# Fitting a nanobody to a site of mixed charge

A surface that mixes acidic, basic and nonpolar side chains is awkward to bind. Burying a charged group costs it its water, and a binder charge that suits one neighbor may repel the next. That is the problem posed by this site on an FAD-binding FR-type domain-containing protein from unclassified Euryarchaeota.

Target sequence: MPEFTLTLREVREEATDTRTFAFDSEPRVVARPGQYLLVSLDAPGDPRRGSRSLSIASAPSDPGLLLTTRVRTASPFKRALDGLAVGDRIRAKGPLGRFYLPEGDAPAVLIAGGIGVTPFRAMVRASIDAGRRSPVSLITSDRTPDSIVFREEFDAWSVAHPWFTVTRTVTRPAESGAPWTGPVGRIDERRIGPALRAGAVLVAGPPSFADGMQALLASAGIPGDRVQIERFQGY

Starting nanobody: QVQLQESGGGLVQPGGSLRLSCAASGSIGGVDSMGWYRQAPGKQREPVAISLSNGDPAYAEPVKGRFTISRDNAQNKVYLQMNSLKPEDTAVYYCWLRNPRTYRSSWGQGTQVTVSS

Numbering runs sequentially along each chain and follows no antibody scheme. All structures and outcomes here come from computation, and none has been measured.

At the start, the binder's framework and CDR2 lie against the target's helical stretch from Glu152 to Ala160. CDR3 reaches across to the target's Glu10, Arg12 and the loop carrying Asp62 and Pro63. This design is the current lead until a trial improves on it.

## Trial 1: R98N and R101I

With both CDR3 changes, predicted affinity falls. The binder's Arg98 had a salt bridge to target Glu153, despite sitting near the like-charged Arg121, and the Arg101 backbone hydrogen-bonded to target Arg9. The variant has no reliable pose. A short, neutral asparagine may be unable to replace the bridge, but either change could be responsible.

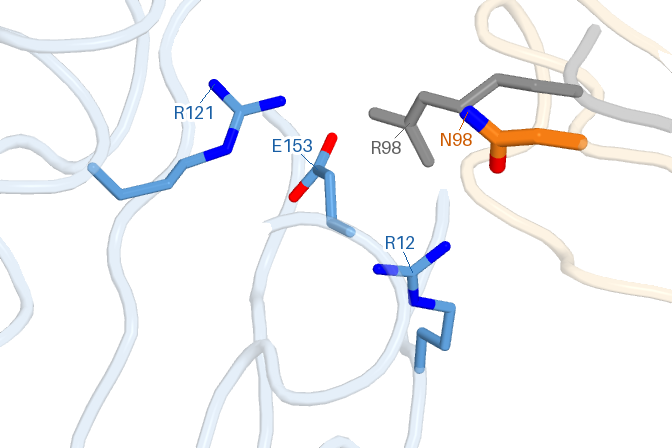
R98N near target Arg12, Arg121 and Glu153, with the old side chain gray, the new one orange and target residues blue. Dashes in these pictures mark polar contacts in a single prediction; only those that persist from model to model count as bonds in the text.

## Trial 2: A58V and Y103H

Predicted affinity is far lower with A58V in CDR2 and Y103H in CDR3. The binder's Ala58 rested on target Val159 and Ala160, while Tyr103 hydrogen-bonded to Arg12 and Asp62 and lay against Asp62, Pro63 and Leu66. Both patches are altered at once, and with no dependable pose the effects cannot be separated.

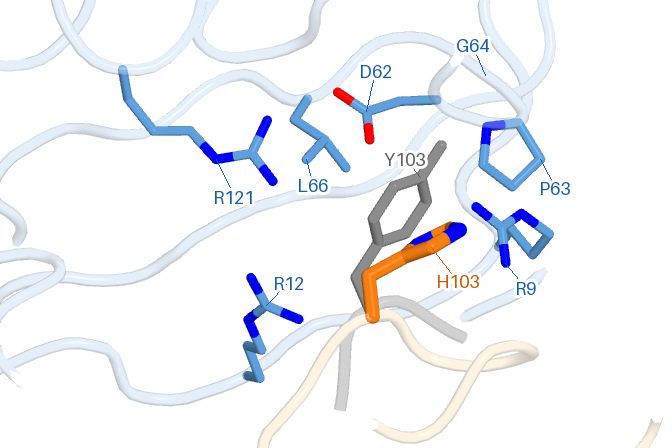
Y103H laid onto the earlier pose, near target Arg12, Asp62, Pro63 and Leu66.

## Trial 3: A58Y

This single change sends predicted affinity sharply down, and the complex can no longer be modelled with confidence. The likely reason is that an aromatic ring has no room where alanine's methyl met target Val159 and Ala160.

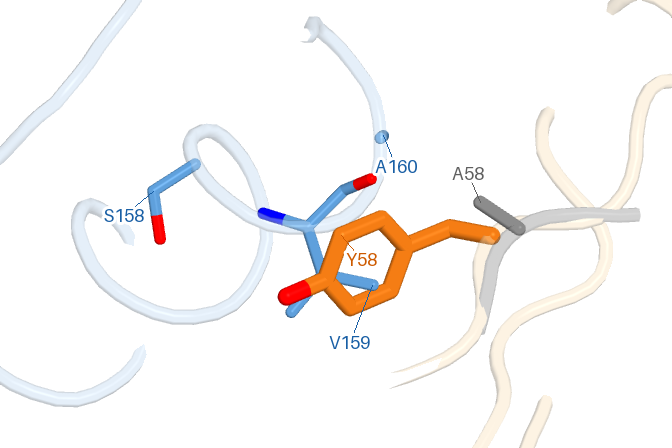
A58Y laid onto the earlier pose, beside target Ser158, Val159 and Ala160.

## Trial 4: Y59F

Y59F in CDR2 leaves predicted affinity essentially unchanged. Either ring only grazes target Val159, so the hydroxyl seems dispensable. The binder's Arg101 also loses its backbone bond to target Arg9, with no evident net cost. The current lead stays.

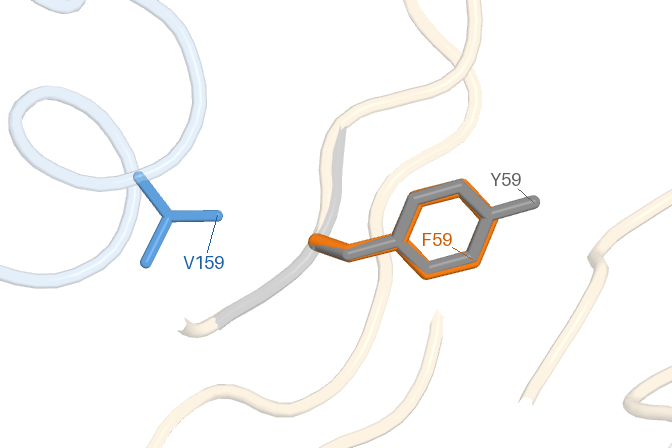
Y59F beside target Val159.

## Trial 5: R98Y and Y103G

Predicted affinity rises with this CDR3 pair. The binder's Tyr98 lies against target Glu153 and hydrogen-bonds to Arg121, trading a salt bridge for relief from a probable repulsion. Gly103 keeps the backbone bond to target Arg12 but gives up tyrosine's other contacts.

Elsewhere, binder Arg45 gains a salt bridge to Glu152 and Arg104 settles against Arg12, while Arg101 loses its bond to Arg9. Neither change is tested alone, and both carry forward in the current lead.

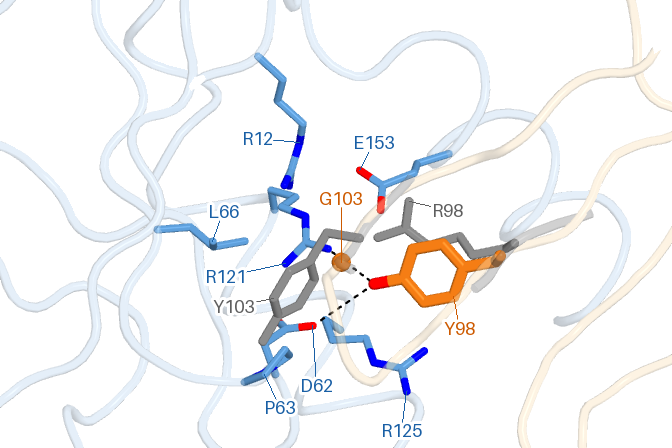
R98Y and Y103G among target Arg12, Asp62, Pro63, Leu66, Arg121 and Glu153.

## Trial 6: R101I and R104K

These CDR3 changes bring a large fall in predicted affinity. The binder's Ile101 makes fuller contact with target Pro63 than arginine did, and Gln44 gains a hydrogen bond to Arg151. Lys104 keeps the salt bridge to target Glu10 but loses arginine's packing against Glu10 and Arg12. The flat guanidinium group may offer more than charge, though R101I could share the blame.

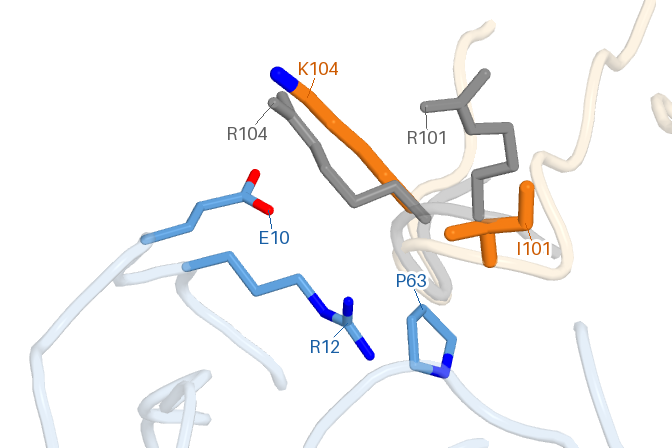
R104K and R101I with target Glu10, Arg12 and Pro63.

## Trial 7: L52F and G103K

Predicted affinity drops steeply with L52F in CDR2 and G103K in CDR3. The binder's Leu52 only brushed target Ala160, and Gly103 bonded to Arg12 through its backbone. No trustworthy pose emerges. Lysine would put positive charge near that arginine and phenylalanine might crowd the helix, but both explanations are conjecture.

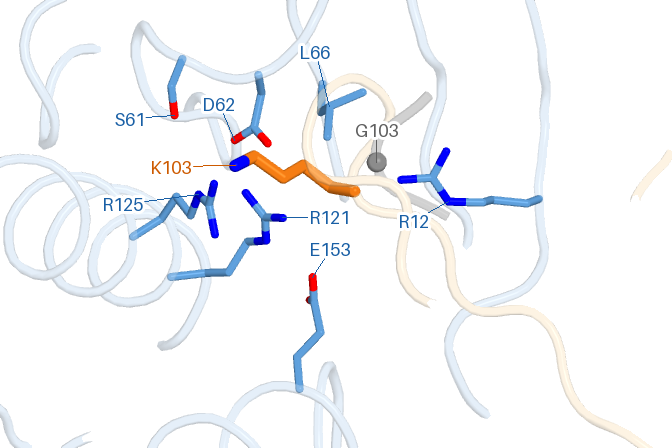
G103K laid onto the earlier pose, near target Arg12, Asp62, Leu66 and Arg121.

## Trial 8: L52Y and G103Q

Pairing L52Y with G103Q gives much lower predicted affinity. Again the model cannot place the binder reliably. Glutamine is neutral, so added charge cannot explain both this trial and the previous one. They share an aromatic residue at binder position 52 and a long, flexible one at 103.

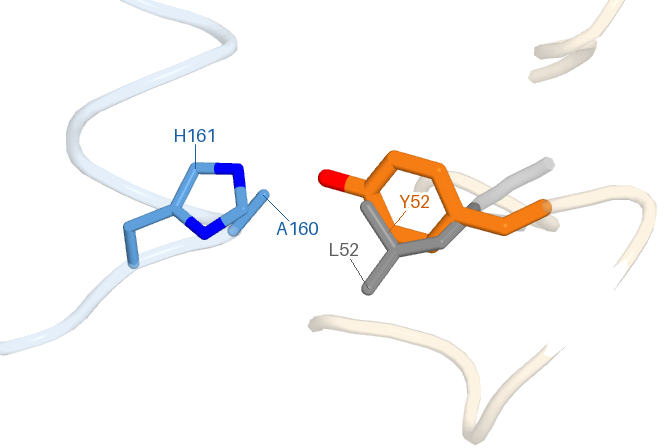
L52Y laid onto the earlier pose, beside target Ala160 and His161.

## Trial 9: M34V

M34V in CDR1 lowers predicted affinity. Neither residue touches the target consistently, so contacts do not explain this. The position usually faces the nanobody's core, where a smaller side chain might support the loops less well.

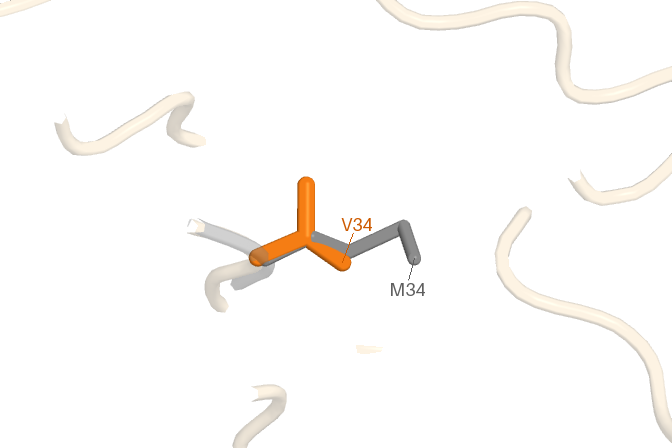
M34V, with no target residue close enough to be drawn.

## Trial 10: A58Y and Y59W

With these neighboring CDR2 changes, predicted affinity is far lower and the pose is uncertain. Larger rings replace the binder's Ala58, which lay on target Val159 and Ala160, and Tyr59, which skimmed Val159. A58Y alone had a similar effect, so little can be concluded about tryptophan.

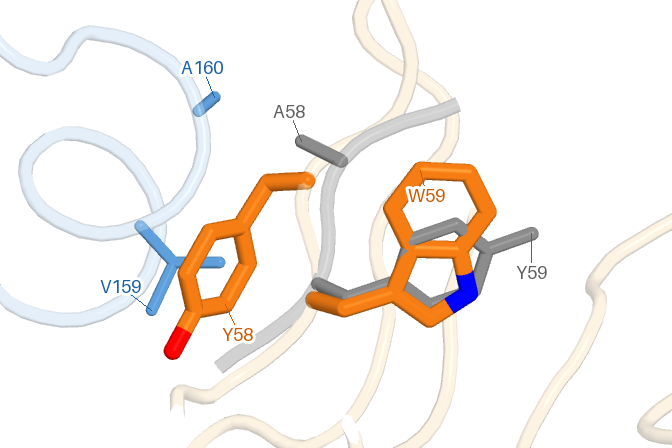
A58Y and Y59W laid onto the earlier pose, beside target Val159 and Ala160.

## Trial 11: L52T and G103I

Predicted affinity falls with L52T and G103I. The binder's Ile103 keeps the backbone bond to target Arg12 and adds packing against Arg12, Asp62, Pro63 and Leu66. However, Thr52 loses leucine's light contact with Ala160, and the binder's Arg45 and Tyr98 lose their polar links to Glu152 and Arg121. Extra packing in one place does not guarantee a net gain.

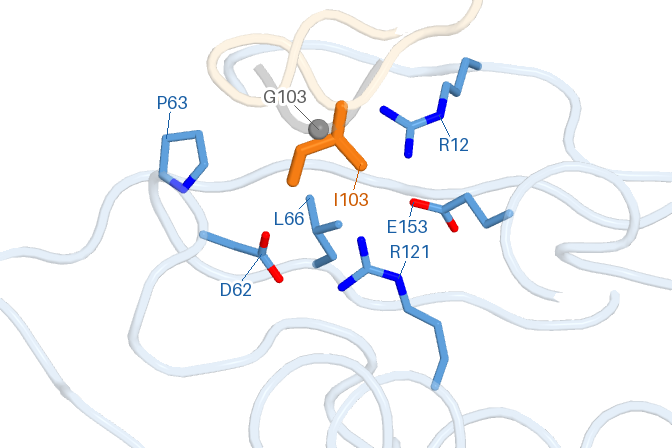
G103I with target Arg12, Asp62, Pro63 and Leu66.

## Trial 12: S53A and A58G

Trimming these CDR2 side chains raises predicted affinity. Binder position 53 has no lasting target contact before or after, and Gly58 touches Val159 and Ala160 more lightly than alanine did. Other contacts go too: binder Gln44 with Pro179, Tyr98 with Arg121, and Arg104 with Arg12.

The contacts therefore do not explain the gain, although glycine may let the binder sit more comfortably on the helix. Both changes join the current lead.

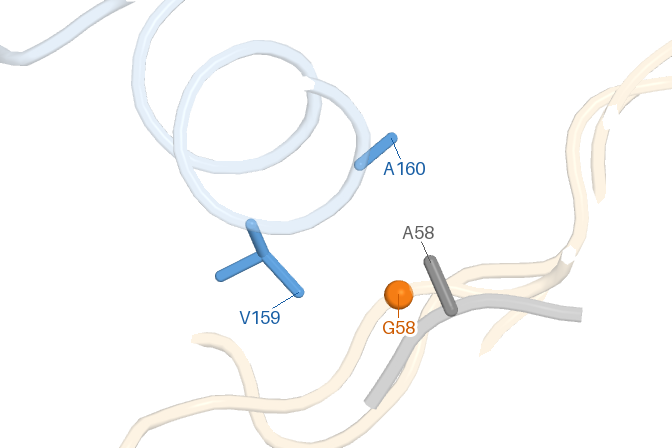
A58G beside target Val159 and Ala160.

## Trial 13: G103T

Predicted affinity is far higher with G103T alone. The binder's Thr103 retains the backbone bond to target Arg12, adds a side-chain hydrogen bond to it, and nestles against Asp62, Pro63 and Leu66. Threonine seems to suit this mixed patch by offering both a hydroxyl and a methyl. Isoleucine also packed here but cannot form that side-chain bond. Thr103 is kept.

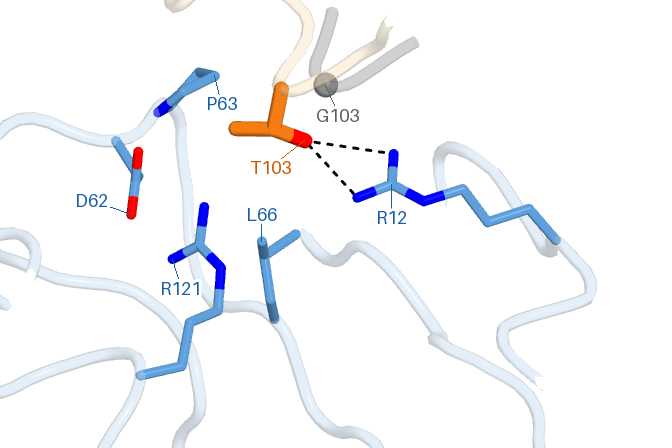
G103T with target Arg12, Asp62, Pro63 and Leu66.

## Trial 14: Y59V and R101W

Y59V in CDR2 with R101W in CDR3 makes predicted affinity fall a long way. Old and new residues alike only skim the target, at Val159 and Pro63 respectively, so contacts offer no explanation. Every trial replacing binder Arg101 has fared worse, though always alongside another change.

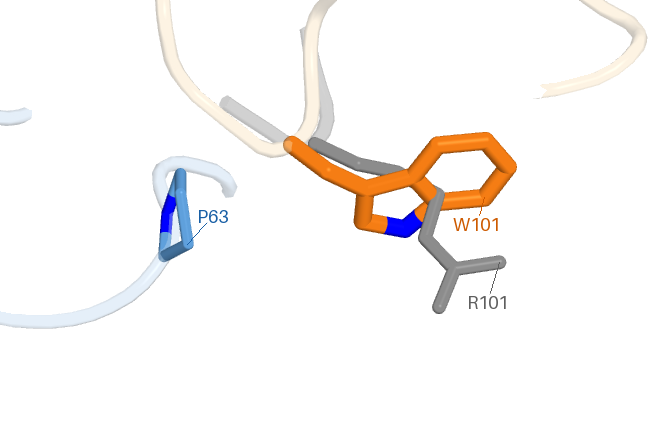
R101W beside target Pro63.

## Trial 15: S33T and P100E

Predicted affinity rises with S33T in CDR1 and P100E in CDR3. Binder position 33 stays out of regular contact. Where Pro100 grazed target Pro63, Glu100 makes a salt bridge and a backbone hydrogen bond to Arg125. Binder Trp96 gains packing against Glu152, while Thr103 loses its backbone bond to Arg12 and its contact with Pro63. The new charge pair is a plausible cause, but it is not isolated. Both changes are kept.

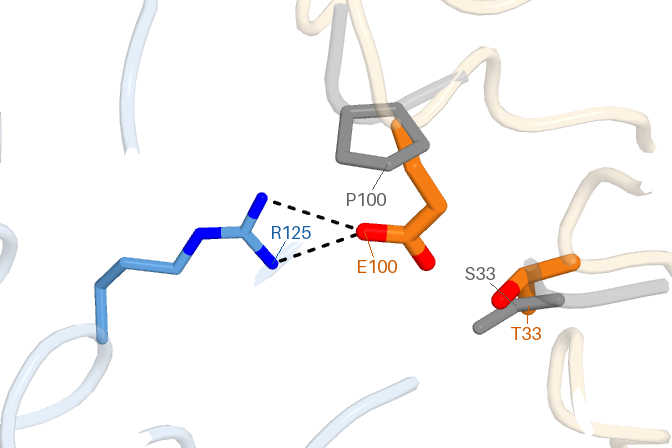
P100E and S33T, with target Arg125.

## The resulting design

The best design overall carries S33T, S53A, A58G, R98Y, P100E and Y103T. Its predicted affinity is far higher than the starting design's, and its interface is modelled with confidence.

Final sequence: QVQLQESGGGLVQPGGSLRLSCAASGSIGGVDTMGWYRQAPGKQREPVAISLANGDPGYAEPVKGRFTISRDNAQNKVYLQMNSLKPEDTAVYYCWLYNERTTRSSWGQGTQVTVSS

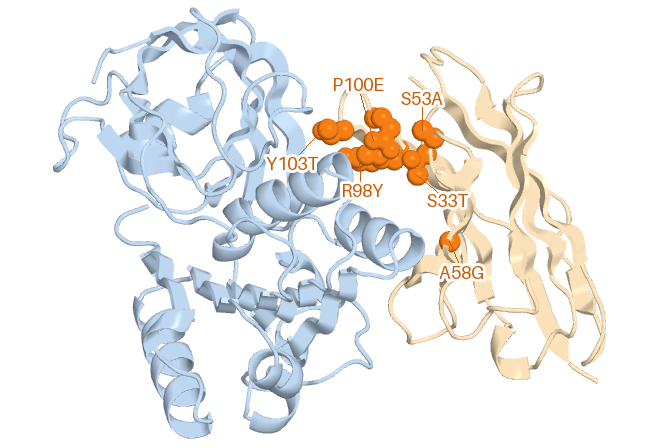
The final complex, target pale blue and binder pale orange, with side chains that differ from the start as orange spheres.

## What this target wants

On the target's helix, the predictions favor a largely aromatic and nonpolar face. Binder Tyr37, Trp96 and Trp107 cover Glu152, while Pro47, Ile50 and Leu52 cover the stretch from Asp155 to Ala160. Nearby, binder Gln44 hydrogen-bonds to Thr181. Of these binder positions, only 52 was varied.

In CDR3, they favor a small hydroxyl-bearing residue at 103 facing target Arg12, the best-supported gain. Paired changes also point to tyrosine at 98 between target Arg121 and Glu153, an acid at 100 for Arg125, and arginine at 104 for Glu10.

The predictions argue against bulk at binder position 58 and against swapping Met34 for valine. More tentatively, they disfavor aromatics at 52, long flexible side chains at 103, and replacing Arg101.